# Nanobody design review: a Nostocales helix-turn-helix protein

The target is a helix-turn-helix domain protein from Nostocales, and the sequence here may be just one domain of it. The binder is a 121-residue nanobody, numbered sequentially rather than by an antibody scheme. Every structure and binding outcome below is computed, and none has been measured.

Target: MLKRPLVVKQPEIGGLIREFCLLTGLTQEQFGAYLGVTYGTINRWENGRSKSSPMAMDKIEQKLGEWGEQGKILLRKYLVK

Starting nanobody: QVQLQESGGGLVQAGGSLRLSCAASGRTSSIHAMGWFRQAPGKEREFVAAIVLSGGTANYADSVKGRFTISRDNAKNTVYLQMNSLKPEDTAVYYCAAIELISPTKLKPYWGQGTQVTVSS

Predicted structure:
């Protein structure tokens, strides 16, 4: 699978992750499992303590794609223009 | 498949109240959560509120906290959005959403067709 460039700048990843987690209704631990990352990674993203890798962003975008137009809206909200 | 039917929208004066309903029908047994989004003219759809059906945990957008309350009636597969202290900026089409939990890594969202809420000043 081709690597995609980082499309969401820090500190905006935290807002995206928080809003996406709320959208799913999952706990942070369940949301980590949903995305294939640890709870600690979710927490660091939400608090702006780390940047997402291109591979992690690809997974986030893939999962948001399953949400159709709402997934696109969330990405646009937090994308660097 | 899951079908969602919103009702309760309308025109109301600022400071007033409305109650929206969303009834889910069809294959509803795996619906994990239901909620509301809204889209104002010229803006993108935004999250409003959601409730986890099994435990009743509710979450709200900051812009509606303290004014809106989401609740559920699991026997009817229905959720309600009580909207109080309405403001002109709450004017939007309100969409119901339902989220099917298929597995720990797979969710499927369903969307209603929307109901108009108009708040006049």
């Amino acid at each position: 699978m081709l690597k995609r460039p980082l499309v969401v700048k820090q500190p905006e990843i935290g807002g995206l992750i928080r809003e996406f987690c709320l959208l799913t209704g999952l706990t942070q631990e369940q949301f980590g499992a949903y995305l294939g990352v640890t709870y600690g990674t979710i927490n660091r993203w939400e608090n702006g303590r780390s940047k997402s890798s291109p591979m992690a962003m690809d997974k986030i975008e893939q999962k948001l794609g399953e949400w159709g137009e709402q997934g696109k809206i969330l990405l646009r909200k937090y994308l660097v223009k | 498949q899951v079908q969602l039917q919103e009702s309760g929208g309308g025109l109301v004066q600022a400071g007033g109240s409305l109650r929206l309903s969303c009834a889910a029908s069809g294959r509803t047994s795996s619906i994990h959560a239901m909620g509301w989004f809204r889209q104002a003219p010229g803006k993108e759809r935004e999250f409003v509120a959601a409730i986890v059906l099994s435990g009743g945990t509710a979450n709200y957008a900051d812009s509606v906290k303290g004014r809106f309350t989401i609740s559920r009636d699991n026997a009817k597969n229905t959720v309600y959005l009580q909207m109080n202290s309405l403001k002109p900026e709450d004017t939007a089409v309100y969409y119901c959403a339902a989220i099917e939990l298929i597995s720990p890594t797979k969710l499927k969202p369903y969307w209603g067709q929307g109901t108009q809420v108009t708040v006049s000043s």

The site is mainly helical, including target Leu22, Leu23, Thr24, Tyr34, Lys63, Trp67 and Gln70, with a loop at Gly25 to Thr27. The nanobody meets it with all three CDRs and part of its framework. Each round makes swaps in the best design so far, called the reference.

## Round 1: P104Y+L107E

In CDR3, Pro104 grazes target Gln30, Ala33 and Tyr34, while Leu107 nestles among target Thr24, Leu26, Tyr34 and Trp67. Predicted affinity falls sharply, and the variant has no reliable placement. Burying a carboxylate in this largely nonpolar pocket is probably costly, though Tyr104 may contribute.

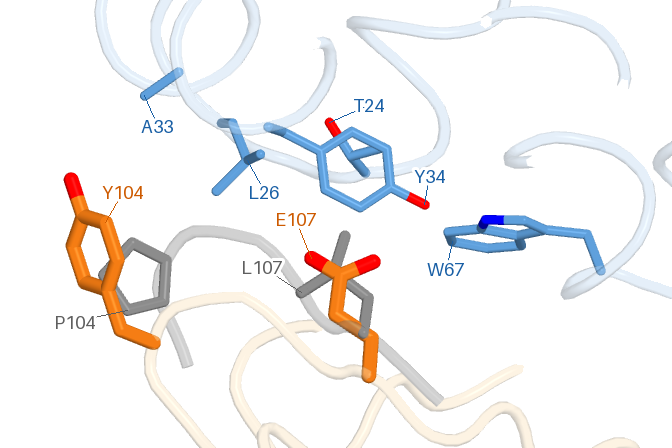
L107E+P104Y overlaid on the earlier pose near target Leu26, Tyr34 and Trp67, with old side chains gray, new ones orange and target residues blue. Each close-up shows one of several predicted models, with close polar atoms joined by dashes; the text counts only contacts that most of the models share.

## Round 2: I99L+L107Y

Ile99 of CDR3 rests against target Thr24 and Trp67, which also line Leu107's pocket. The pair is predicted to be very harmful, leaving the binding mode uncertain. Both residues remain capable of hydrophobic contact, so shape may be the problem: tyrosine is bulkier, and leucine branches differently from isoleucine.

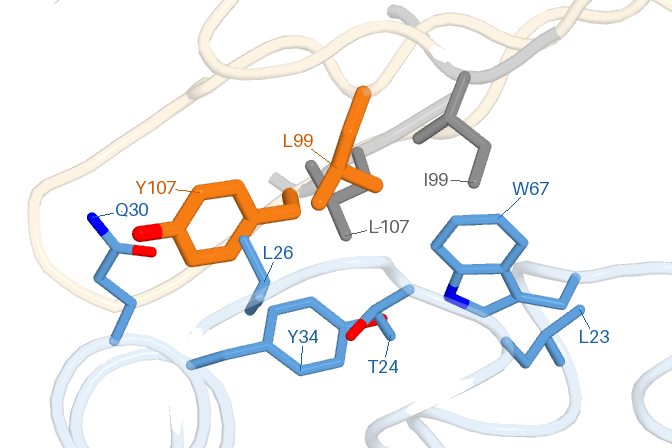
L107Y+I99L beside target Thr24, Leu26, Tyr34 and Trp67.

## Round 3: I31V+V52N

Ile31 in CDR1 has no lasting contact with the target, and Val52 in CDR2 only brushes target Gly25. Predicted affinity rises, and this variant becomes the reference. Asn52 hydrogen-bonds to the Gly25 backbone, which valine's side chain cannot do, and this plausibly explains the gain. Val31 stays out of contact. Binder Ala33 now meets Gly25, while Ile99 loses target Thr24.

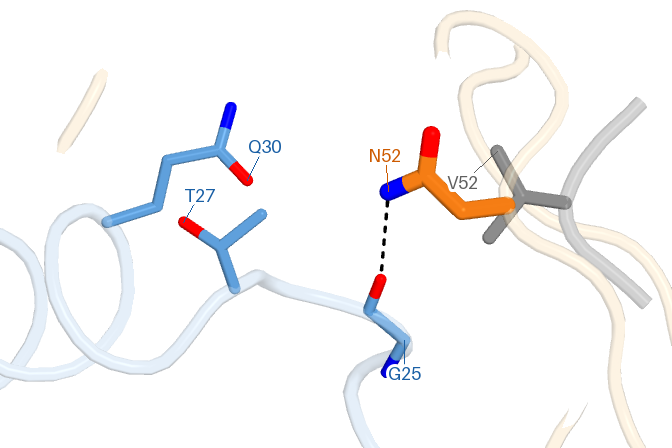
V52N with target Gly25, Thr27 and Gln30.

## Round 4: P104L+L107K

Pro104 lies lightly against target Ala33 and Tyr34, and Leu107 fills its pocket. The variant is far inferior by the score and cannot be placed with confidence. Positive charge seems no more welcome there than negative, although losing proline could also loosen CDR3.

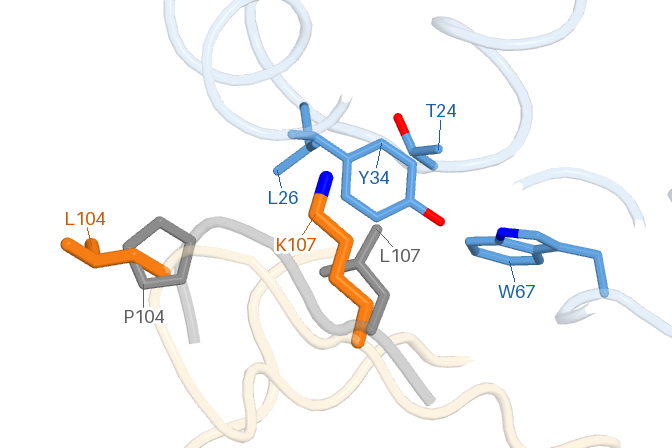
L107K+P104L overlaid on the earlier pose, with target Thr24, Leu26, Tyr34 and Trp67.

## Round 5: N52T+T105G

Asn52 bonds to target Gly25, and Thr105 in CDR3 makes a backbone hydrogen bond to target Lys63. Predicted affinity drops steeply, and no dependable complex emerges. Threonine may be too short to reach Gly25. Glycine keeps the backbone groups but may make the loop too flexible.

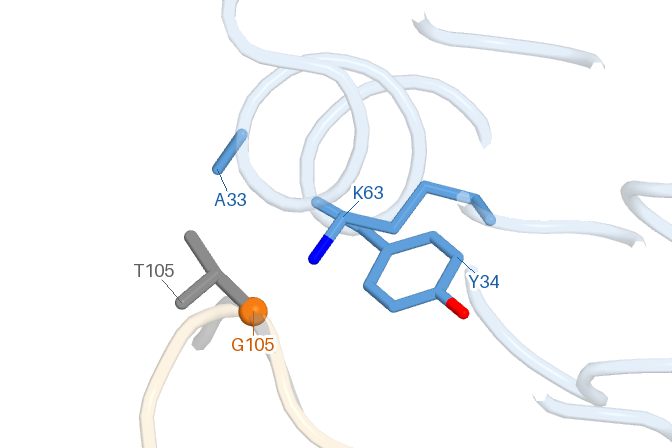
T105G near target Ala33, Tyr34 and Lys63.

## Round 6: P104N+P109G

Pro104 skims target Ala33 and Tyr34, while Pro109, also in CDR3, leans on target Trp67. These swaps are predicted to do great harm, and the pose becomes uncertain. Removing both prolines probably relaxes the loop, and glycine offers the tryptophan no side chain.

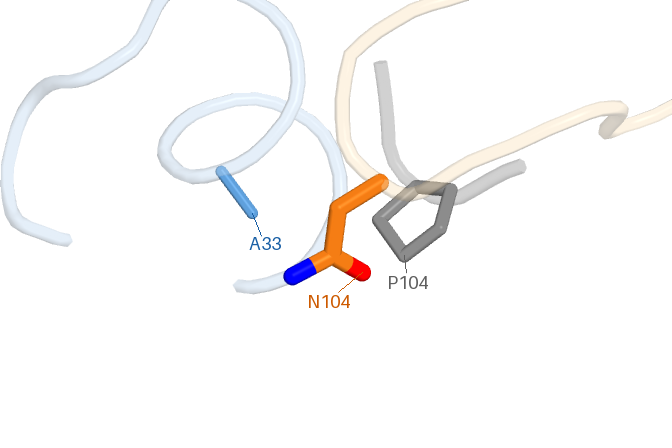
P104N beside target Ala33.

## Round 7: L101F+L107P

Leu101 in CDR3 just reaches target Leu26, one wall of Leu107's pocket. By the score the result is much inferior, with no trustworthy pose. Proline could both underfill the pocket and bend the loop. The effect of Phe101 cannot be separated out.

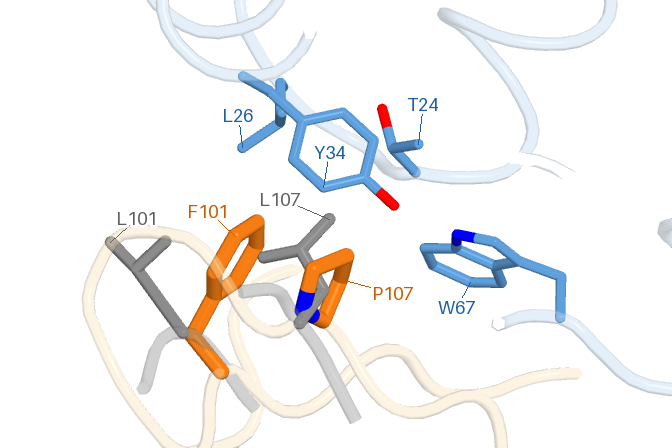
L107P+L101F with target Thr24, Leu26, Tyr34 and Trp67.

## Round 8: N52G+L107F

Asn52 holds the target's Gly25 backbone, and Leu107 sits between target Leu26, Tyr34 and Trp67. A large fall in predicted affinity follows, with the placement unresolved. Glycine removes the bonding amide, and a rigid phenyl ring may not fit where leucine does.

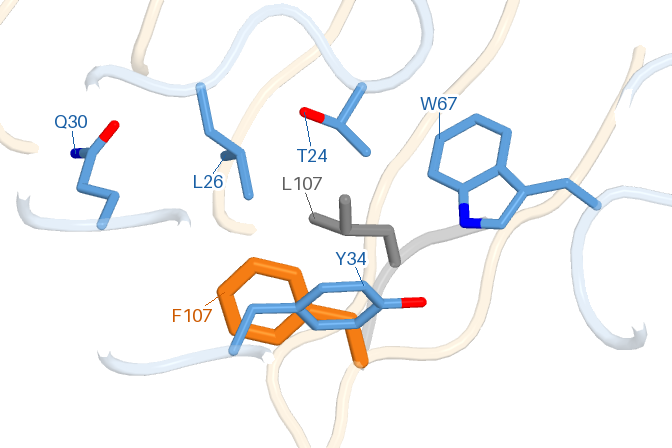
L107F among target Thr24, Leu26, Tyr34 and Trp67.

## Round 9: V31I+K106S

Val31 makes no persistent target contact, and Lys106 in CDR3 grazes target Tyr34. The pair is predicted to be harmless but no improvement, so the reference stays. Ile31 and Ser106 remain just as peripheral, though binder His32 loses its packing against target Gly25. That isoleucine returns without apparent cost points to Asn52 as the useful swap in round 3.

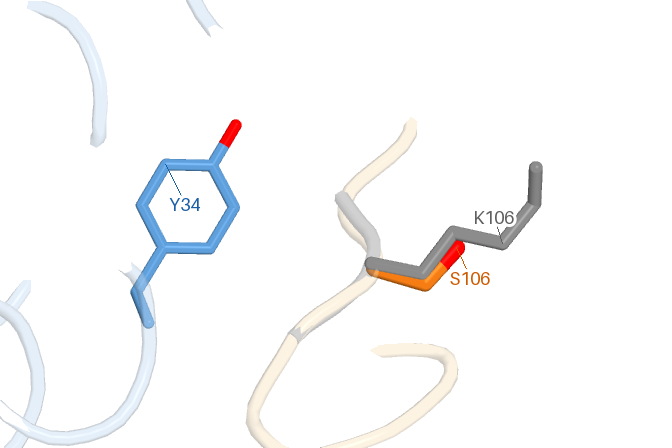
K106S next to target Tyr34.

## Round 10: N52L+I99W

Asn52 bonds to target Gly25, and Ile99 contacts target Trp67. Predicted affinity falls a long way, and no pose is convincing. Leucine resembles asparagine in size but lacks its polar groups, while tryptophan probably crowds the space at 99.

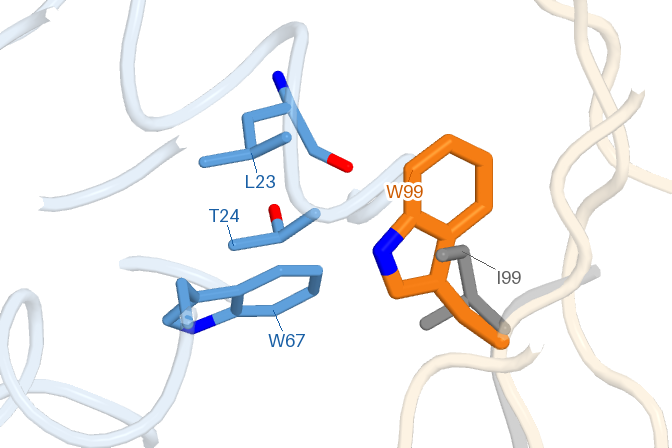
I99W overlaid on the earlier pose, with target Leu23, Thr24 and Trp67.

## Round 11: T105V+L107F

Thr105 bonds through its backbone to target Lys63, two residues from the pocket-filling Leu107. This combination is far inferior by the score and lacks a reliable pose. Valine preserves threonine's shape, casting suspicion on Phe107, but the lost hydroxyl could matter too.

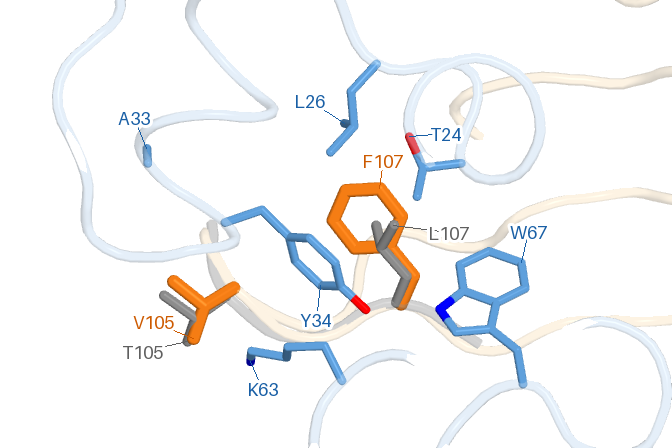
L107F+T105V overlaid on the earlier pose, near target Tyr34, Lys63 and Trp67.

## Round 12: N52Q+L101Y

Asn52 bonds to target Gly25, and Leu101 has only slight contact with target Leu26. The variant is superior by the score and is carried forward as the reference. Gln52 keeps the hydrogen bond, and Tyr101 now lies properly against Leu26. The extra packing likely helps, though neither swap is tested alone.

The framework contacts shift too. Binder Arg45 gains a backbone hydrogen bond to target Gln70, and binder Glu44 approaches the like-charged target Glu69. Binder Ala33 and Trp111 lose their contacts with Gly25 and Gln70, respectively.

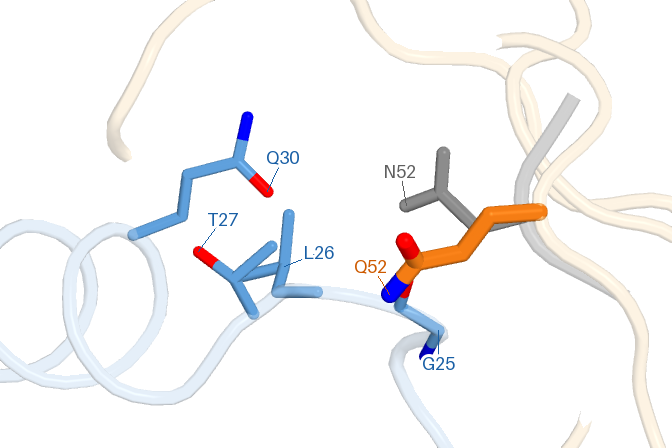
N52Q with target Gly25, Leu26, Thr27 and Gln30.

## Round 13: Y101S+P109L

Tyr101 covers target Leu26, and Pro109 rests on target Trp67. The swaps are predicted to be harmful. Leu109 still meets Trp67, but Ser101 no longer holds any target contact, a likely source of the loss. Among other shifts, binder Phe37's contact and Arg45's backbone bond with target Gln70 disappear, while Trp111 regains that residue.

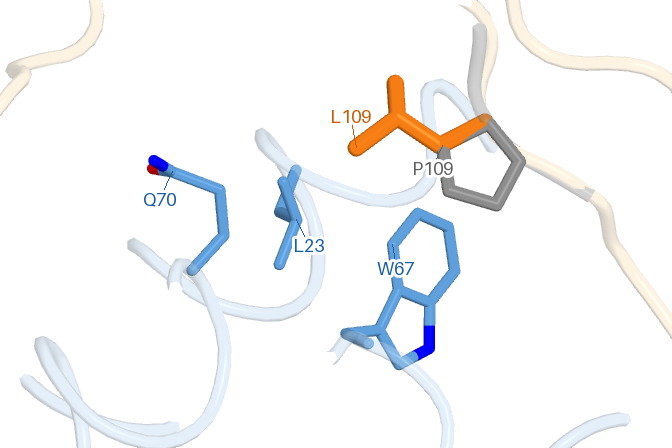
P109L beside target Leu23, Trp67 and Gln70.

## Round 14: A33S+Q52T

Binder Ala33 in CDR1 brushes target Gly25, whose backbone Gln52 bonds to. Predicted affinity falls. Ser33 only skims target Thr24 and Gly25, and Thr52 stays near Gly25 without the hydrogen bond. A short hydroxyl side chain appears to be a poor substitute for the amide.

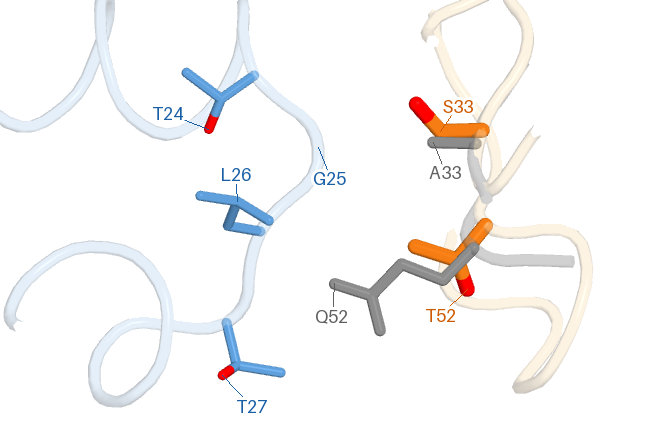
Q52T+A33S with target Thr24, Gly25, Leu26 and Thr27.

## Round 15: I99L+T105S

Ile99 touches target Trp67, and Thr105's backbone bonds to target Lys63. Conservative as they look, these swaps are predicted to be very harmful, and the pose is no longer secure. Each removes a beta-branch, which may help shape CDR3, but the contacts alone do not explain so large a loss.

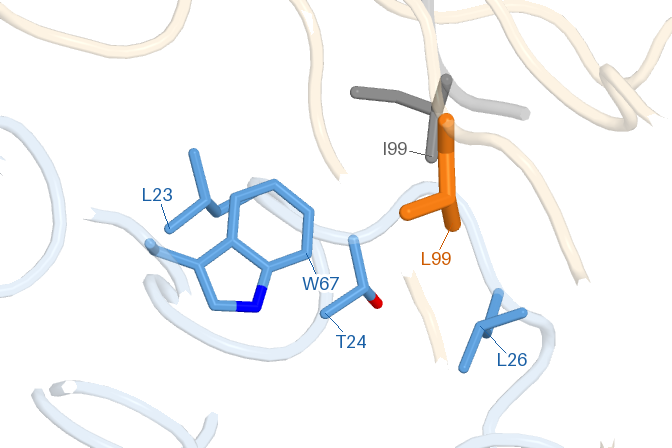
I99L near target Leu23, Thr24, Leu26 and Trp67.

## Round 16: T105S+L107F

Thr105 links to target Lys63, while Leu107 occupies the pocket by target Tyr34 and Trp67. The score marks this variant as far inferior, with no credible placement. Phe107 has now fared badly with three different partner swaps, suggesting that the ring fits poorly.

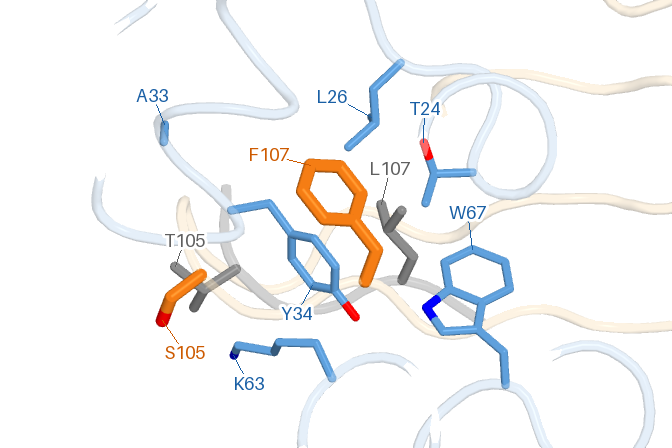
L107F+T105S with target Leu26, Tyr34, Lys63 and Trp67.

## Round 17: Q52E+I99L

Gln52 bonds to the target's Gly25 backbone, and Ile99 sits against target Trp67. Predicted affinity plunges, and the complex is poorly defined. Charged glutamate cannot donate a hydrogen bond to a backbone carbonyl as glutamine can. Leu99, however, also appears in two earlier large losses and may suffice.

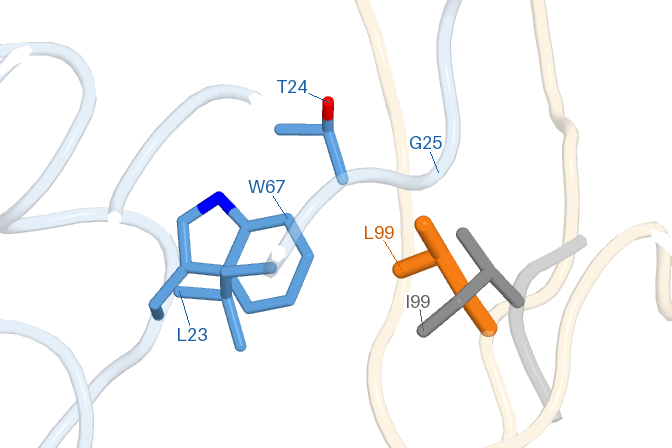
I99L with target Leu23, Thr24, Gly25 and Trp67.

## Round 18: I99H+T105R

Ile99 contacts target Trp67, and Thr105 makes its backbone bond to target Lys63. Predicted affinity falls heavily, although a pose survives. His99 meets Thr24 and Trp67 and hydrogen-bonds to the backbone of target Leu23 and Thr24. Arg105 keeps the Lys63 bond but brings positive charge close to target Lys59, and binder Arg45 loses its hydrogen bonds to target Gln70. Repulsion and the cost of burying histidine may outweigh the new bonds.

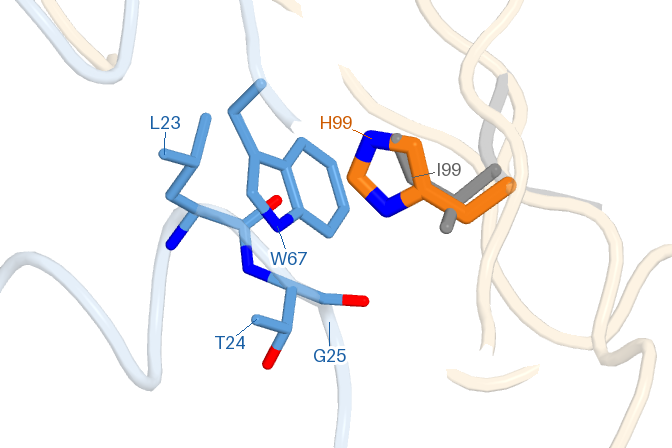
I99H beside target Leu23, Thr24, Gly25 and Trp67.

## Round 19: N59I+I99K

Asn59 in CDR2 lies against target Leu22, and Ile99 against target Trp67. The pair is predicted to be severely harmful, with no well-supported pose. Lysine probably places a charge in nonpolar surroundings, which could mask any effect of Ile59.

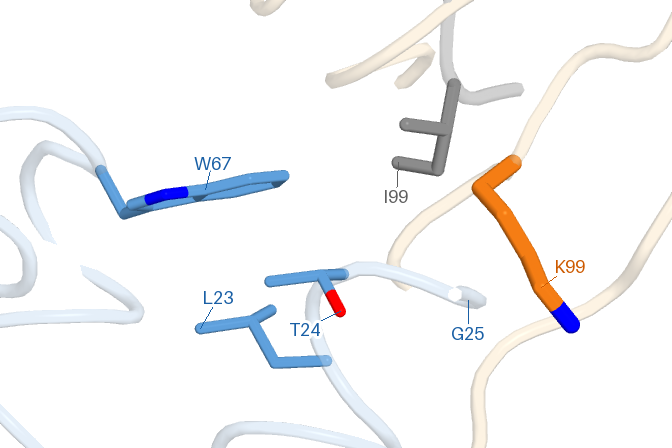
I99K near target Leu23, Thr24, Gly25 and Trp67.

## The final design

The best design comes from round 12 and carries I31V+V52Q+L101Y. It is far superior to the start by the score, and its predicted interface is moderately confident.

Final nanobody: QVQLQESGGGLVQAGGSLRLSCAASGRTSSVHAMGWFRQAPGKEREFVAAIQLSGGTANYADSVKGRFTISRDNAKNTVYLQMNSLKPEDTAVYYCAAIEYISPTKLKPYWGQGTQVTVSS

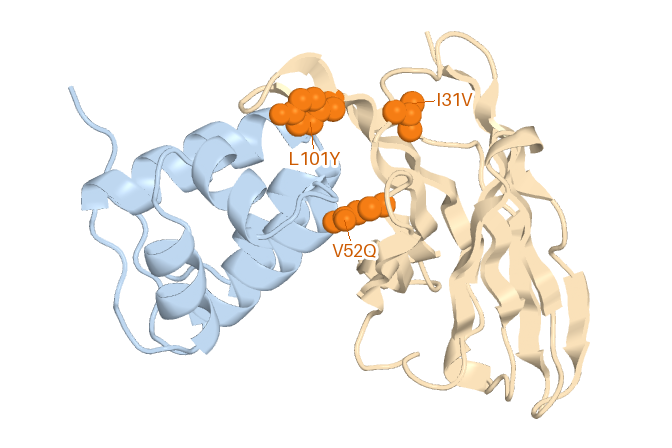
The final complex, with the target pale blue, the binder pale orange and side chains that differ from the start as orange spheres.

## What this target wants

The predictions favor a closely fitted hydrophobic CDR3. Leu107 fills the pocket formed by target Thr24, Leu26, Tyr34 and Trp67, with Ile99 and Pro109 also against Trp67. Tyr101 adds a broad contact with target Leu26, and Thr105 bonds to target Lys63 through its backbone.

At the target's Gly25 loop, they favor an amide at binder position 52, either asparagine or glutamine, while binder His32 bonds to the Thr24 backbone. Around this core, binder Phe47 and Asn59 meet target Leu22, and binder Phe37 and Arg45 engage target Gln70. Binder Glu44 and Asp62 form salt bridges with target Arg76 and Arg18, respectively.

The predictions argue against charge, aromatic rings or proline at 107, against replacing Ile99 even with leucine, and against losing the amide at 52. Every variant altering Pro104, Thr105 or Pro109 is also inferior by the score, whereas positions 31 and 106 appear tolerant. Because all swaps come in pairs, these single-position preferences remain inferences.